# Fitting an antibody Fv to an arginine-rich site on a rice protein

How do you grip a surface covered in long, flexible, positively charged side chains? That is the problem at this site on a ubiquitin-like protease family domain-containing protein from rice (Oryza). Arginines and lysines surround a few exposed leucines, and any polar group that a binder covers needs a partner to replace the water it loses.

Target sequence: MKKPVAYLNPCRISKPNHTYTLDEKKLPEHIKAMSSEERKAYVAQRHHEKVLDVATYVAIALESTQDKECVYAPYAFDDHWIVFLLYPKYNEVIVLDSLDKDSNTYQEFLRILDLAFKRYYQRGGQRKNSRERIFVRNKWPCHKQPVGTVLCGYYYCEFLRVNGKYCANYDELPKFPI

Starting Fv: VH: QVQLLESGAELARPGASVKLSCKASGYTLTSYAMQWVRQRPGQGLEWIGAINPRNGETRYSQKFKGKATLTADTSSSTASMQLSSLASEDSAVYYCARATEDEAYWGQGTSVTVSS VL: DIQMTQSPSSLSASLGGKVTITCKANQDIEGYFAWYQHKPGKGPRLLIYYGNTLASGISSRFSGSGSGRDYSFSISNLEPEDAATYYCLQWMVTPYTFGGGTKLEIK

Co-folded model of the target and the binder:
């Protein structure tokens, strides 16, 4: 039986994969010789490179899974997990967050997805609508964990278990009350 | 080894139509979108539109809707652009390009001259 | 449509020197930005993509910087083959738009 959806590797897309910071207490020798301005430029360039690396991974993964309408992107940041449902043929992303965190907390990853979708279209990926930029739905009804708990791993697995039935085909998505 | 070979120069009269071709080699035509760009004499580059050869989906700059028609023939590995109702302002060099964010392959350009 | 204002329109410089070209968009284009080199009789060549990243096979003498609306492009240690017209391009939304171009002459 073929899986109804495809998955991105969580180890390739987590927040540490697309961010770069210097630990002032453990500076490498070549960084210690830099001026403050040189360090700022170095950090910005390294960060930029990591963003592109993750976008490239996502784009390649989308290209190799074109037989699926939905791709699951389990995303880890800090002590929390969010699942993104990617619908590249519709230029659409659904955010499944059991804590309903503010979208600013993952804004950079949304930009990475937008870039990866553009590459997908540039490489012959089908687009079934006229959207130029990703459309994000971040208040999708899903199981919510109680406030003050650390059970997000459980809710993540439950997201995959329950939503896999309904999210594999874009036309079968719940349309109300969202 | 990717190459885009464009058809030869065109000389046309006002009101006529011309079809420019772009033959792709070194890759599978349906694996990438094909862009079309023009350059009028003494002017900069101007995007016309794009086609997804896999399904024929097209996008056009509003300026070129009704002027340009993009097609692709996978059996001959050729993307084409038809320019209709030619006028003097359509005189330009026309390029096809297979361009992604990190790679670009361009044809050599096809000169179109519209004169009475 | 997104307008790309590129300056200067022409530029003359000596071998071994450095030049800088700028491009300003009329709205934030979020790094969906590229620099191209164009020589007569040939198709354009991609130099820099996604704002700052050198395309494969492009010399490190070429560099780009900027974000948001404001981008710049530099060539160091100028060589005779750098004589060309250079264009910026936004590809955030269609129609994709080029800057007006900068014609570089090498003395």
């Amino acid at each position: 039986m073929k899986k109804p959806v495809a998955y991105l590797n969580p180890c390739r897309i987590s927040k540490p994969n697309h961010t770069y910071t210097l630990d002032e207490k453990k500076l490498p020798e070549h960084i210690k010789a830099m001026s403050s301005e040189e360090r700022k430029a170095y950090v910005a360039q390294r960060h930029h490179e990591k963003v592109l690396d993750v976008a490239t991974y996502v784009a390649i993964a989308l290209e190799s899974t074109q037989d699926k309408e939905c791709v699951y992107a389990p995303y880890a940041f800090d002590d929390h997990w969010i699942v993104f449902l990617l619908y590249p043929k519709y230029n659409e992303v659904i955010v499944l967050d059991s804590l309903d965190k503010d979208s600013n907390t993952y804004q950079e990853f949304l930009r990475i997805l937008d870039l990866a979708f553009k590459r997908y279209y540039q490489r012959g990926g089908q687009r079934k609508n006229s959207r130029e930029r990703i459309f994000v739905r971040n208040k999708w009804p899903c199981h919510k964990q109680p406030v003050g708990t650390v059970l997000c791993g459980y809710y993540y697995c439950e997201f995959l278990r329950v939503n896999g039935k309904y999210c594999a085909n874009y036309d079968e998505l719940p349309k109300f009350p969202i | 080894q990717v190459q885009l070979l464009e058809s030869g120069a065109e000389l046309a009269r006002p009101g006529a139509s011309v079809k420019l071709s772009c033959k792709a080699s070194g890759y599978t035509l349906t694996s990438y979108a094909m862009q079309w760009v023009r350059q009028r004499p003494g002017q900069g580059l101007e995007w016309i539109g794009a086609i997804n050869p896999r399904n024929g989906e097209t996008r056009y700059s509003q300026k070129f809707k009704g002027k340009a028609t993009l097609t692709a023939d996978t059996s001959s590995s050729t993307a084409s652009m038809q320019l209709s109702s030619l006028a003097s302002e359509d005189s330009a060099v026309y390029y096809c390009a297979r361009a992604t964010e990190d790679e670009a392959y361009w044809g050599q350009g096809t000169s179109v001259t519209v004169s009475s | 449509d997104i307008q790309m204002t590129q300056s200067p329109s022409s530029l003359s410089a000596s071998l071994g020197g450095k030049v800088t070209i700028t491009c300003k968009a009329n709205q934030d284009i979020e790094g969906y930005f590229a620099w191209y080199q164009h020589k007569p009789g040939k198709g354009p060549r991609l130099l820099i993509y996604y704002g700052n990243t050198l395309a494969s096979g492009i010399s490190s003498r070429f560099s780009g910087s900027g974000s948001g609306r404001d981008y710049s492009f530099s060539i160091s240690n100028l060589e005779p083959e750098d004589a060309a017209t250079y264009y910026c391009l936004q590809w955030m939304v269609t129609p994709y738009t080029f800057g007006g171009g900068t014609k570089l002459e090498i003395k």

H: and L: mark the binder's heavy and light chains, and unprefixed residues are the target's. Numbering is sequential along each chain, not Kabat. All structures and binding changes here are computed, not measured. Each mutant is built on and compared with the reference, the best design so far.

## The CDR3 loops and the basic helix

Binding after W to M at position L:91 and T to S at position L:94 is predicted to be far weaker. In the reference, L:W91 lies against L115 and K118, while L:T94 touches E132 and hydrogen bonds to it through side chain and backbone. The mutant has no reliable modelled pose, so the contacts cannot say which mutation is responsible.

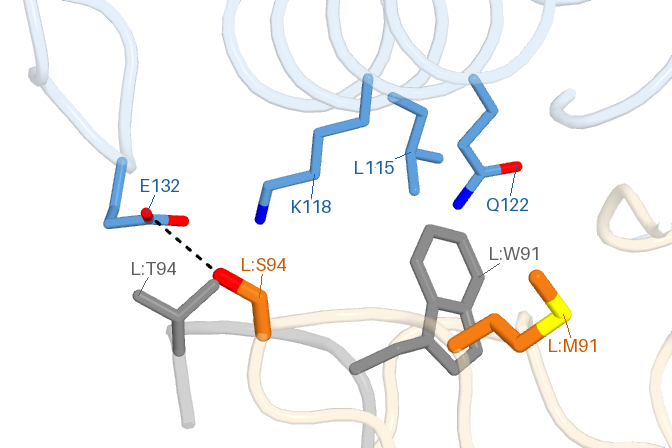
W to M at L:91 and T to S at L:94 near L115, K118, Q122 and E132, with old side chains gray, new ones orange and target residues blue. Dashes in these pictures mark polar contacts in a single prediction; the text follows the consensus of the predictions, so the two can differ.

The model says S to Y at position H:31 with T to K at position H:100 greatly weakens the interface. H:S31 only grazes R123 and G124, and H:T100 rests against Q122. The mutant cannot be placed with confidence. A lysine near R119 and R123 may be repelled, though the bulky tyrosine could also contribute.

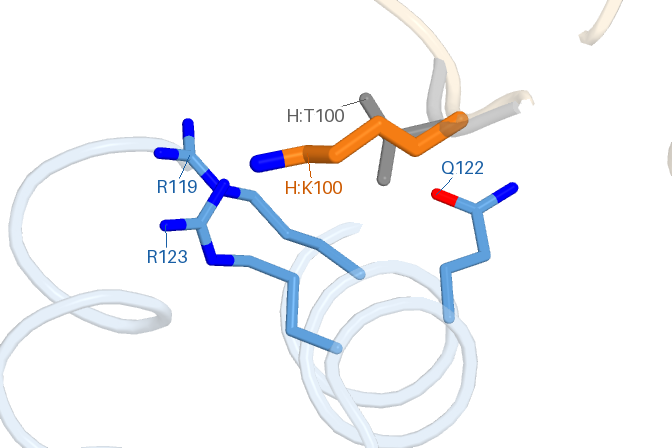
T to K at H:100, overlaid on the reference pose, with R119, Q122 and R123.

The predicted effect of E to W at position H:101 and Y to R at position L:32 is strongly negative. H:E101 forms a salt bridge with R119. L:Y32 lies against L115 and K118 and hydrogen bonds to D114 and the L115 backbone. No dependable pose emerges, plausibly because the pair removes an acid and adds a base opposite an already positive helix.

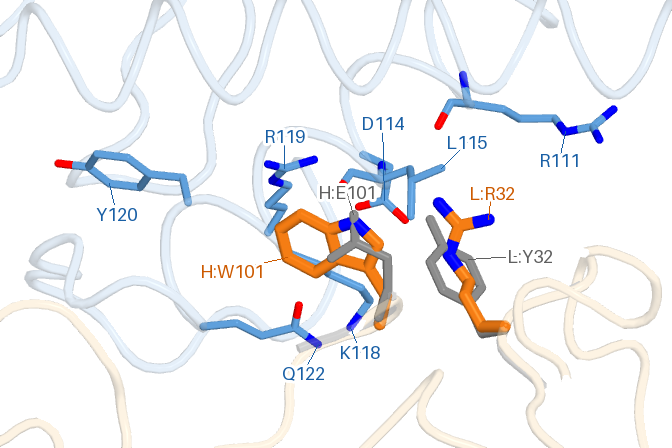
E to W at H:101 and Y to R at L:32, overlaid on the reference pose, with D114, L115, K118, R119 and their neighbours.

## The tyrosines and the CDR-H2 edge

Y to F at both positions H:32 and L:50 leaves the Fv an about equally good binder in the prediction. H:F32 loses the hydrogen bond to R123 but still leans on it. L:F50 keeps the tyrosine's contacts with H48, L52 and L115, including a backbone hydrogen bond to H48. The rings seem to matter more than the hydroxyls here. With no gain, the starting design remains the reference.

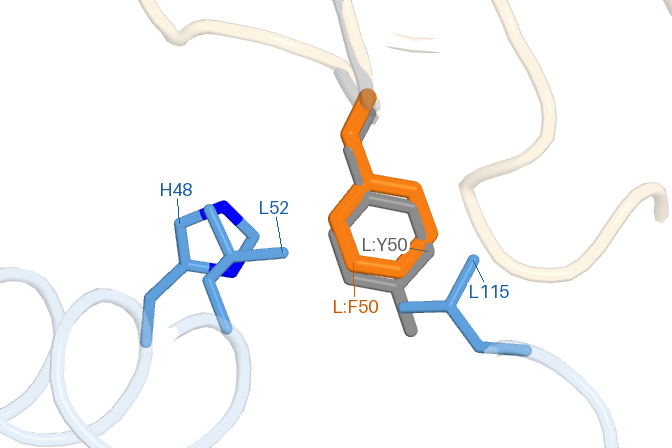
Y to F at L:50 with H48, L52 and L115.

With S to Q at position H:31 and R to T at position H:54, predicted binding suffers badly. H:Q31 gains a backbone-to-backbone hydrogen bond with G124. However, H:R54 hydrogen bonds to Q66 and the G124 backbone, whereas the short threonine only brushes G124. Lost reach is the likelier cause, although neither mutation is tested alone.

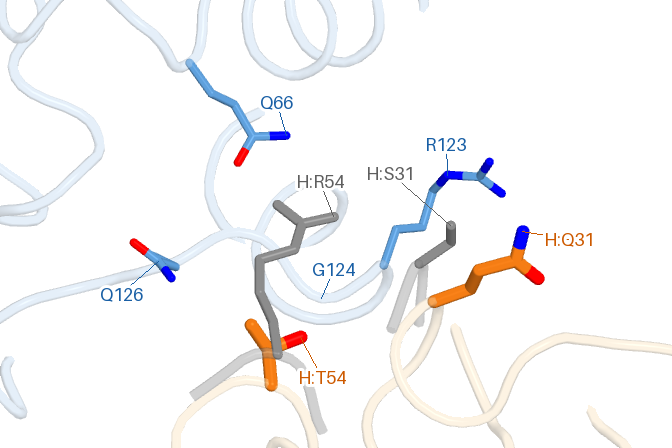
R to T at H:54 and S to Q at H:31 with Q66, R123, G124 and Q126.

Binding after Y to H at position L:32 is computed to be much weaker. The model finds no convincing pose, and this time a single mutation is responsible. Histidine is aromatic but shorter and more polar, so it probably cannot both cover L115 and K118 and reach D114 as tyrosine does.

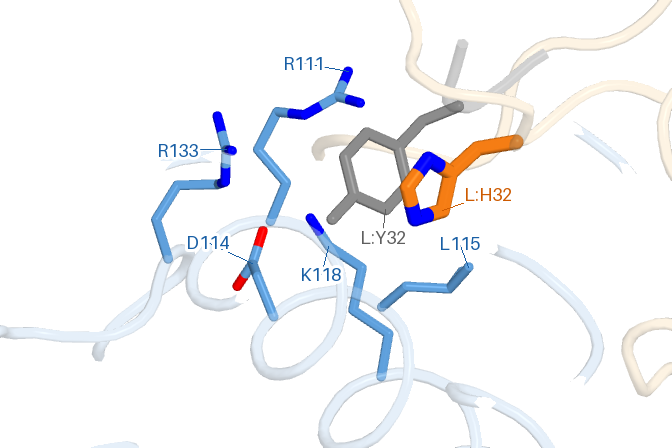
Y to H at L:32 with R111, D114, L115, K118 and R133.

According to the model, N to P at position H:52 with T to A at position L:53 weakens the interface. H:N52 hydrogen bonds to the backbone of G124 and G125, and L:T53 to H48. Neither replacement keeps steady contact, and proline has no donor to offer the glycine loop. H:R54 also loses its bond to Q66, and new contact between H:R59 and E132 apparently does not compensate.

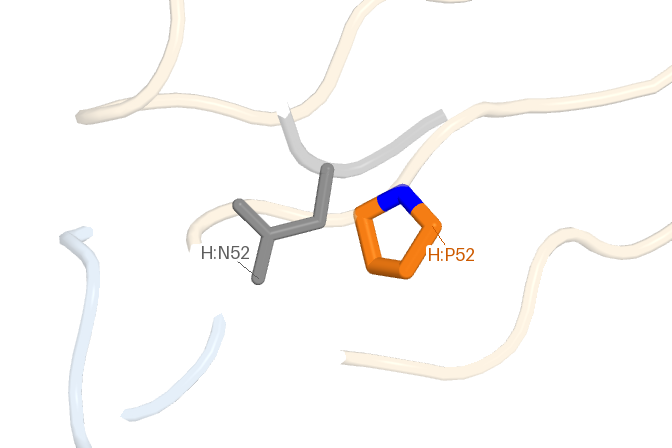
N to P at H:52, with the reference overlaid on the mutant's pose and no target residue near enough to draw.

## The CDR1 loops

The effect of A to L at position H:33 on predicted binding is positive. Leucine keeps alanine's contact and backbone hydrogen bond with Q122 and also reaches Y121, so it probably fills spare room with nonpolar surface. Elsewhere, H:R59 settles against E132 and H:N52 loses its bond to G125. This mutant becomes the reference.

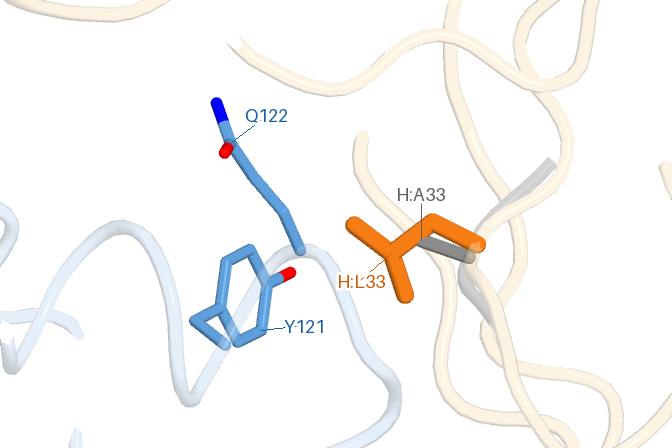
A to L at H:33 with Y121 and Q122.

Y to R at position H:32 with Y to F at position L:50 leaves the Fv a weaker predicted binder. H:R32 still touches R123, but it trades a hydrogen bond for a close approach of like charges, and H:R59 loses its packing against E132. L:F50 retains the ring contacts and was tolerated in the earlier pair, so suspicion falls on the arginine.

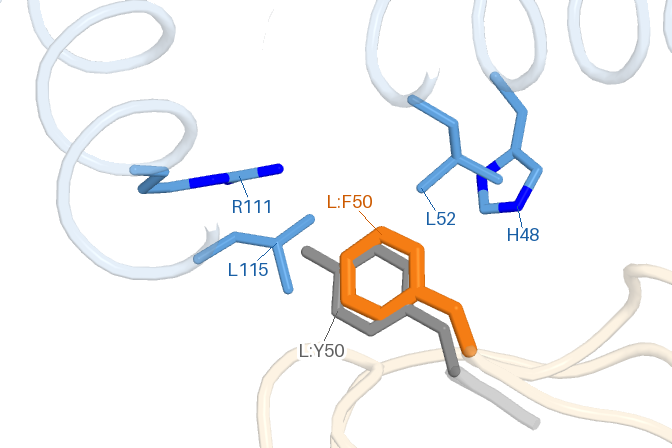
Y to F at L:50 with H48, L52, R111 and L115.

As for E to A at position L:30 with Y to R at position L:32, modelled binding suffers severely. The pair removes L:E30's salt bridge to R133 and the tyrosine's hold on D114, L115 and K118, and no trustworthy pose results. Changing L:32 alone can be very costly, so this tells us little about L:E30.

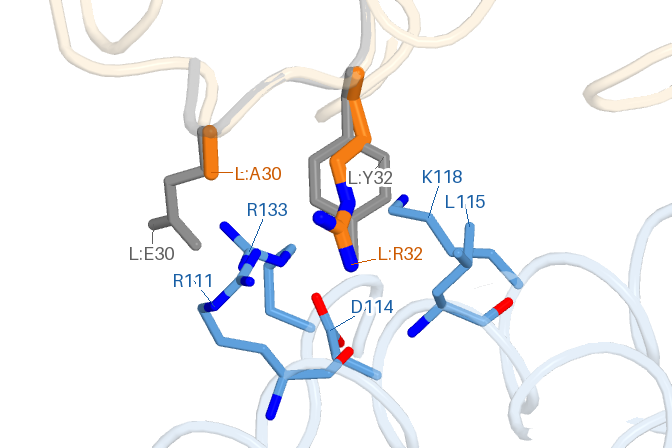
Y to R at L:32 and E to A at L:30, overlaid on the reference pose, with R111, D114, L115, K118 and R133.

Binding after E to L at position H:57 and Y to E at position L:32 is expected to be far weaker. H:E57 makes only glancing contact with R127, and the mutant's placement is again uncertain. An acid at L:32 might seem to suit K118, but it would sit near D114 and cover L115 poorly. Since neither charge has helped there, the tyrosine's shape probably matters more.

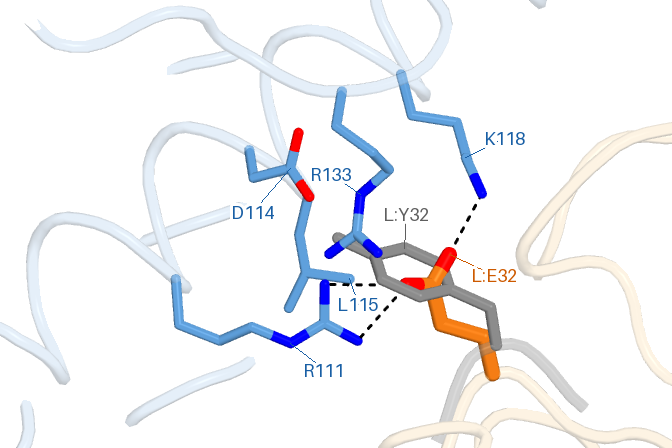
Y to E at L:32 with R111, D114, L115, K118 and R133.

## Around K118 and H48

The model says E to D at position H:101 with W to D at position L:91 strengthens the interface. H:D101 packs less against R119 but keeps the salt bridge, along with the backbone bond to Q122. L:D91 gives up tryptophan's packing against L115 and K118 and makes a backbone hydrogen bond to K118. L:Y96 now bonds to K118 too, while H:Y32 loses its bond to R123.

A small acid may give the lysine a better polar environment than tryptophan or methionine, although no salt bridge appears and neither mutation is isolated. Both enter the reference.

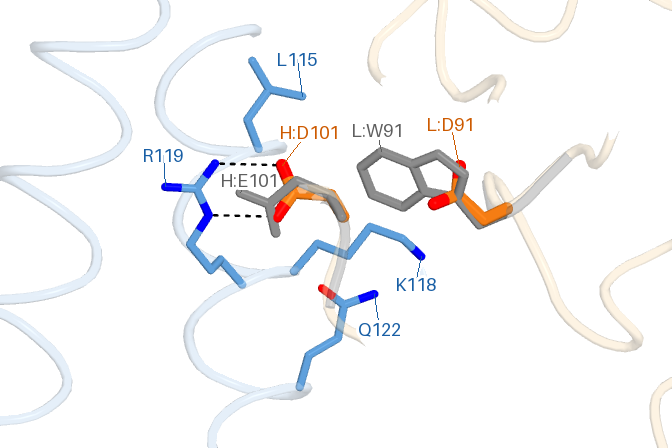
E to D at H:101 and W to D at L:91 with L115, K118, R119 and Q122.

The computed effect of G to Y at position L:31 and T to V at position L:53 is positive. Where glycine scarcely reaches R111, L:Y31 lies against H48. L:V53 gives up threonine's hydrogen bond to H48 but touches H48 and E49 as well as L52. Nearby, L:Y49 meets L52, and the backbones of L:Y50 and L:N52 bond to H48 and Q45, respectively. The pair appears to seat the light chain more fully on this helix, and both mutations carry forward.

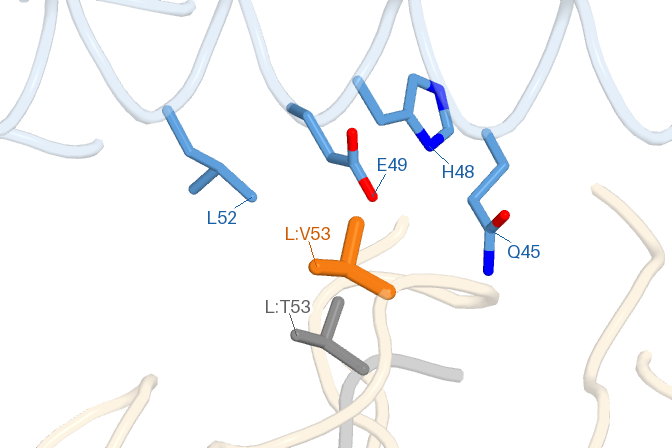
T to V at L:53 with Q45, H48, E49 and L52.

Y to I at position L:32 with Y to K at framework position L:49 leaves the Fv a weaker binder in the model. Isoleucine still covers L115 and K118 but loses the D114 hydrogen bond and the contact with R111, while L:K49 no longer holds L52. Neighbours rearrange: L:Y31 shifts from H48 to R111, L:E30 loses a salt bridge to R111, and L:Y50 swaps its bond to H48 for one to R119. Either mutation could contribute, and neither is kept.

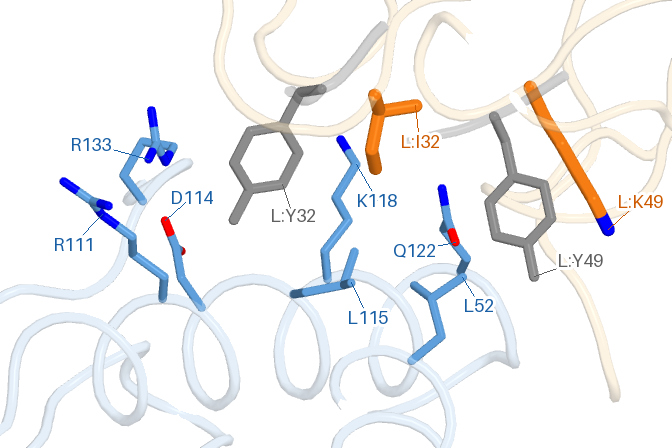
Y to I at L:32 and Y to K at L:49 with L52, R111, D114, L115, K118 and surrounding target residues.

## The whole interface

The best design carries H:L33, H:D101, L:Y31, L:V53 and L:D91. It has a confidently modelled interface and is predicted to bind far better than the start.

Final Fv: VH: QVQLLESGAELARPGASVKLSCKASGYTLTSYLMQWVRQRPGQGLEWIGAINPRNGETRYSQKFKGKATLTADTSSSTASMQLSSLASEDSAVYYCARATDDEAYWGQGTSVTVSS VL: DIQMTQSPSSLSASLGGKVTITCKANQDIEYYFAWYQHKPGKGPRLLIYYGNVLASGISSRFSGSGSGRDYSFSISNLEPEDAATYYCLQDMVTPYTFGGGTKLEIK

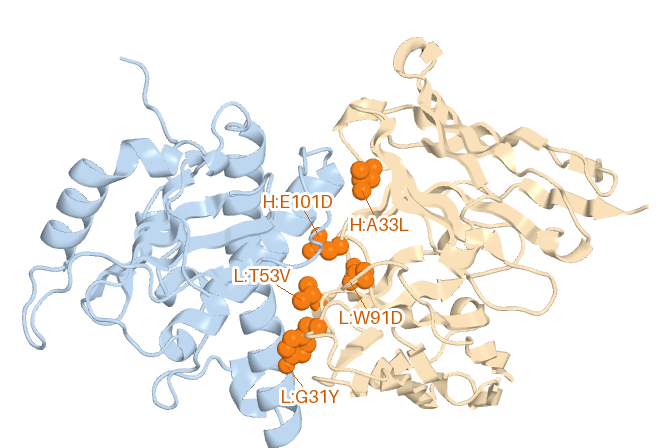
The final complex, with the target pale blue, the binder pale orange and side chains that differ from the start as orange spheres.

The predictions favor tyrosine at L:32, spanning D114, L115 and K118, and an acid at H:101 facing R119. Around K118 they favor polar partners, L:D91 and L:Y96, while L:E30 and H:R59 pair with opposite charges at R111/R133 and E132. Nonpolar bulk suits H:33 against Y121, and the H48/L52 patch takes aromatic rings at L:31, L:49 and L:50 alongside valine at L:53. The G124 loop appears to want hydrogen-bond donors such as H:N52 and H:R54.

The predictions argue against replacing L:Y32, shortening those donors, or adding positive charge beside the basic helix at H:32, H:100 or L:32. Most of this evidence comes from paired mutations, so the clearest single-position preferences are tyrosine at L:32 and leucine at H:33.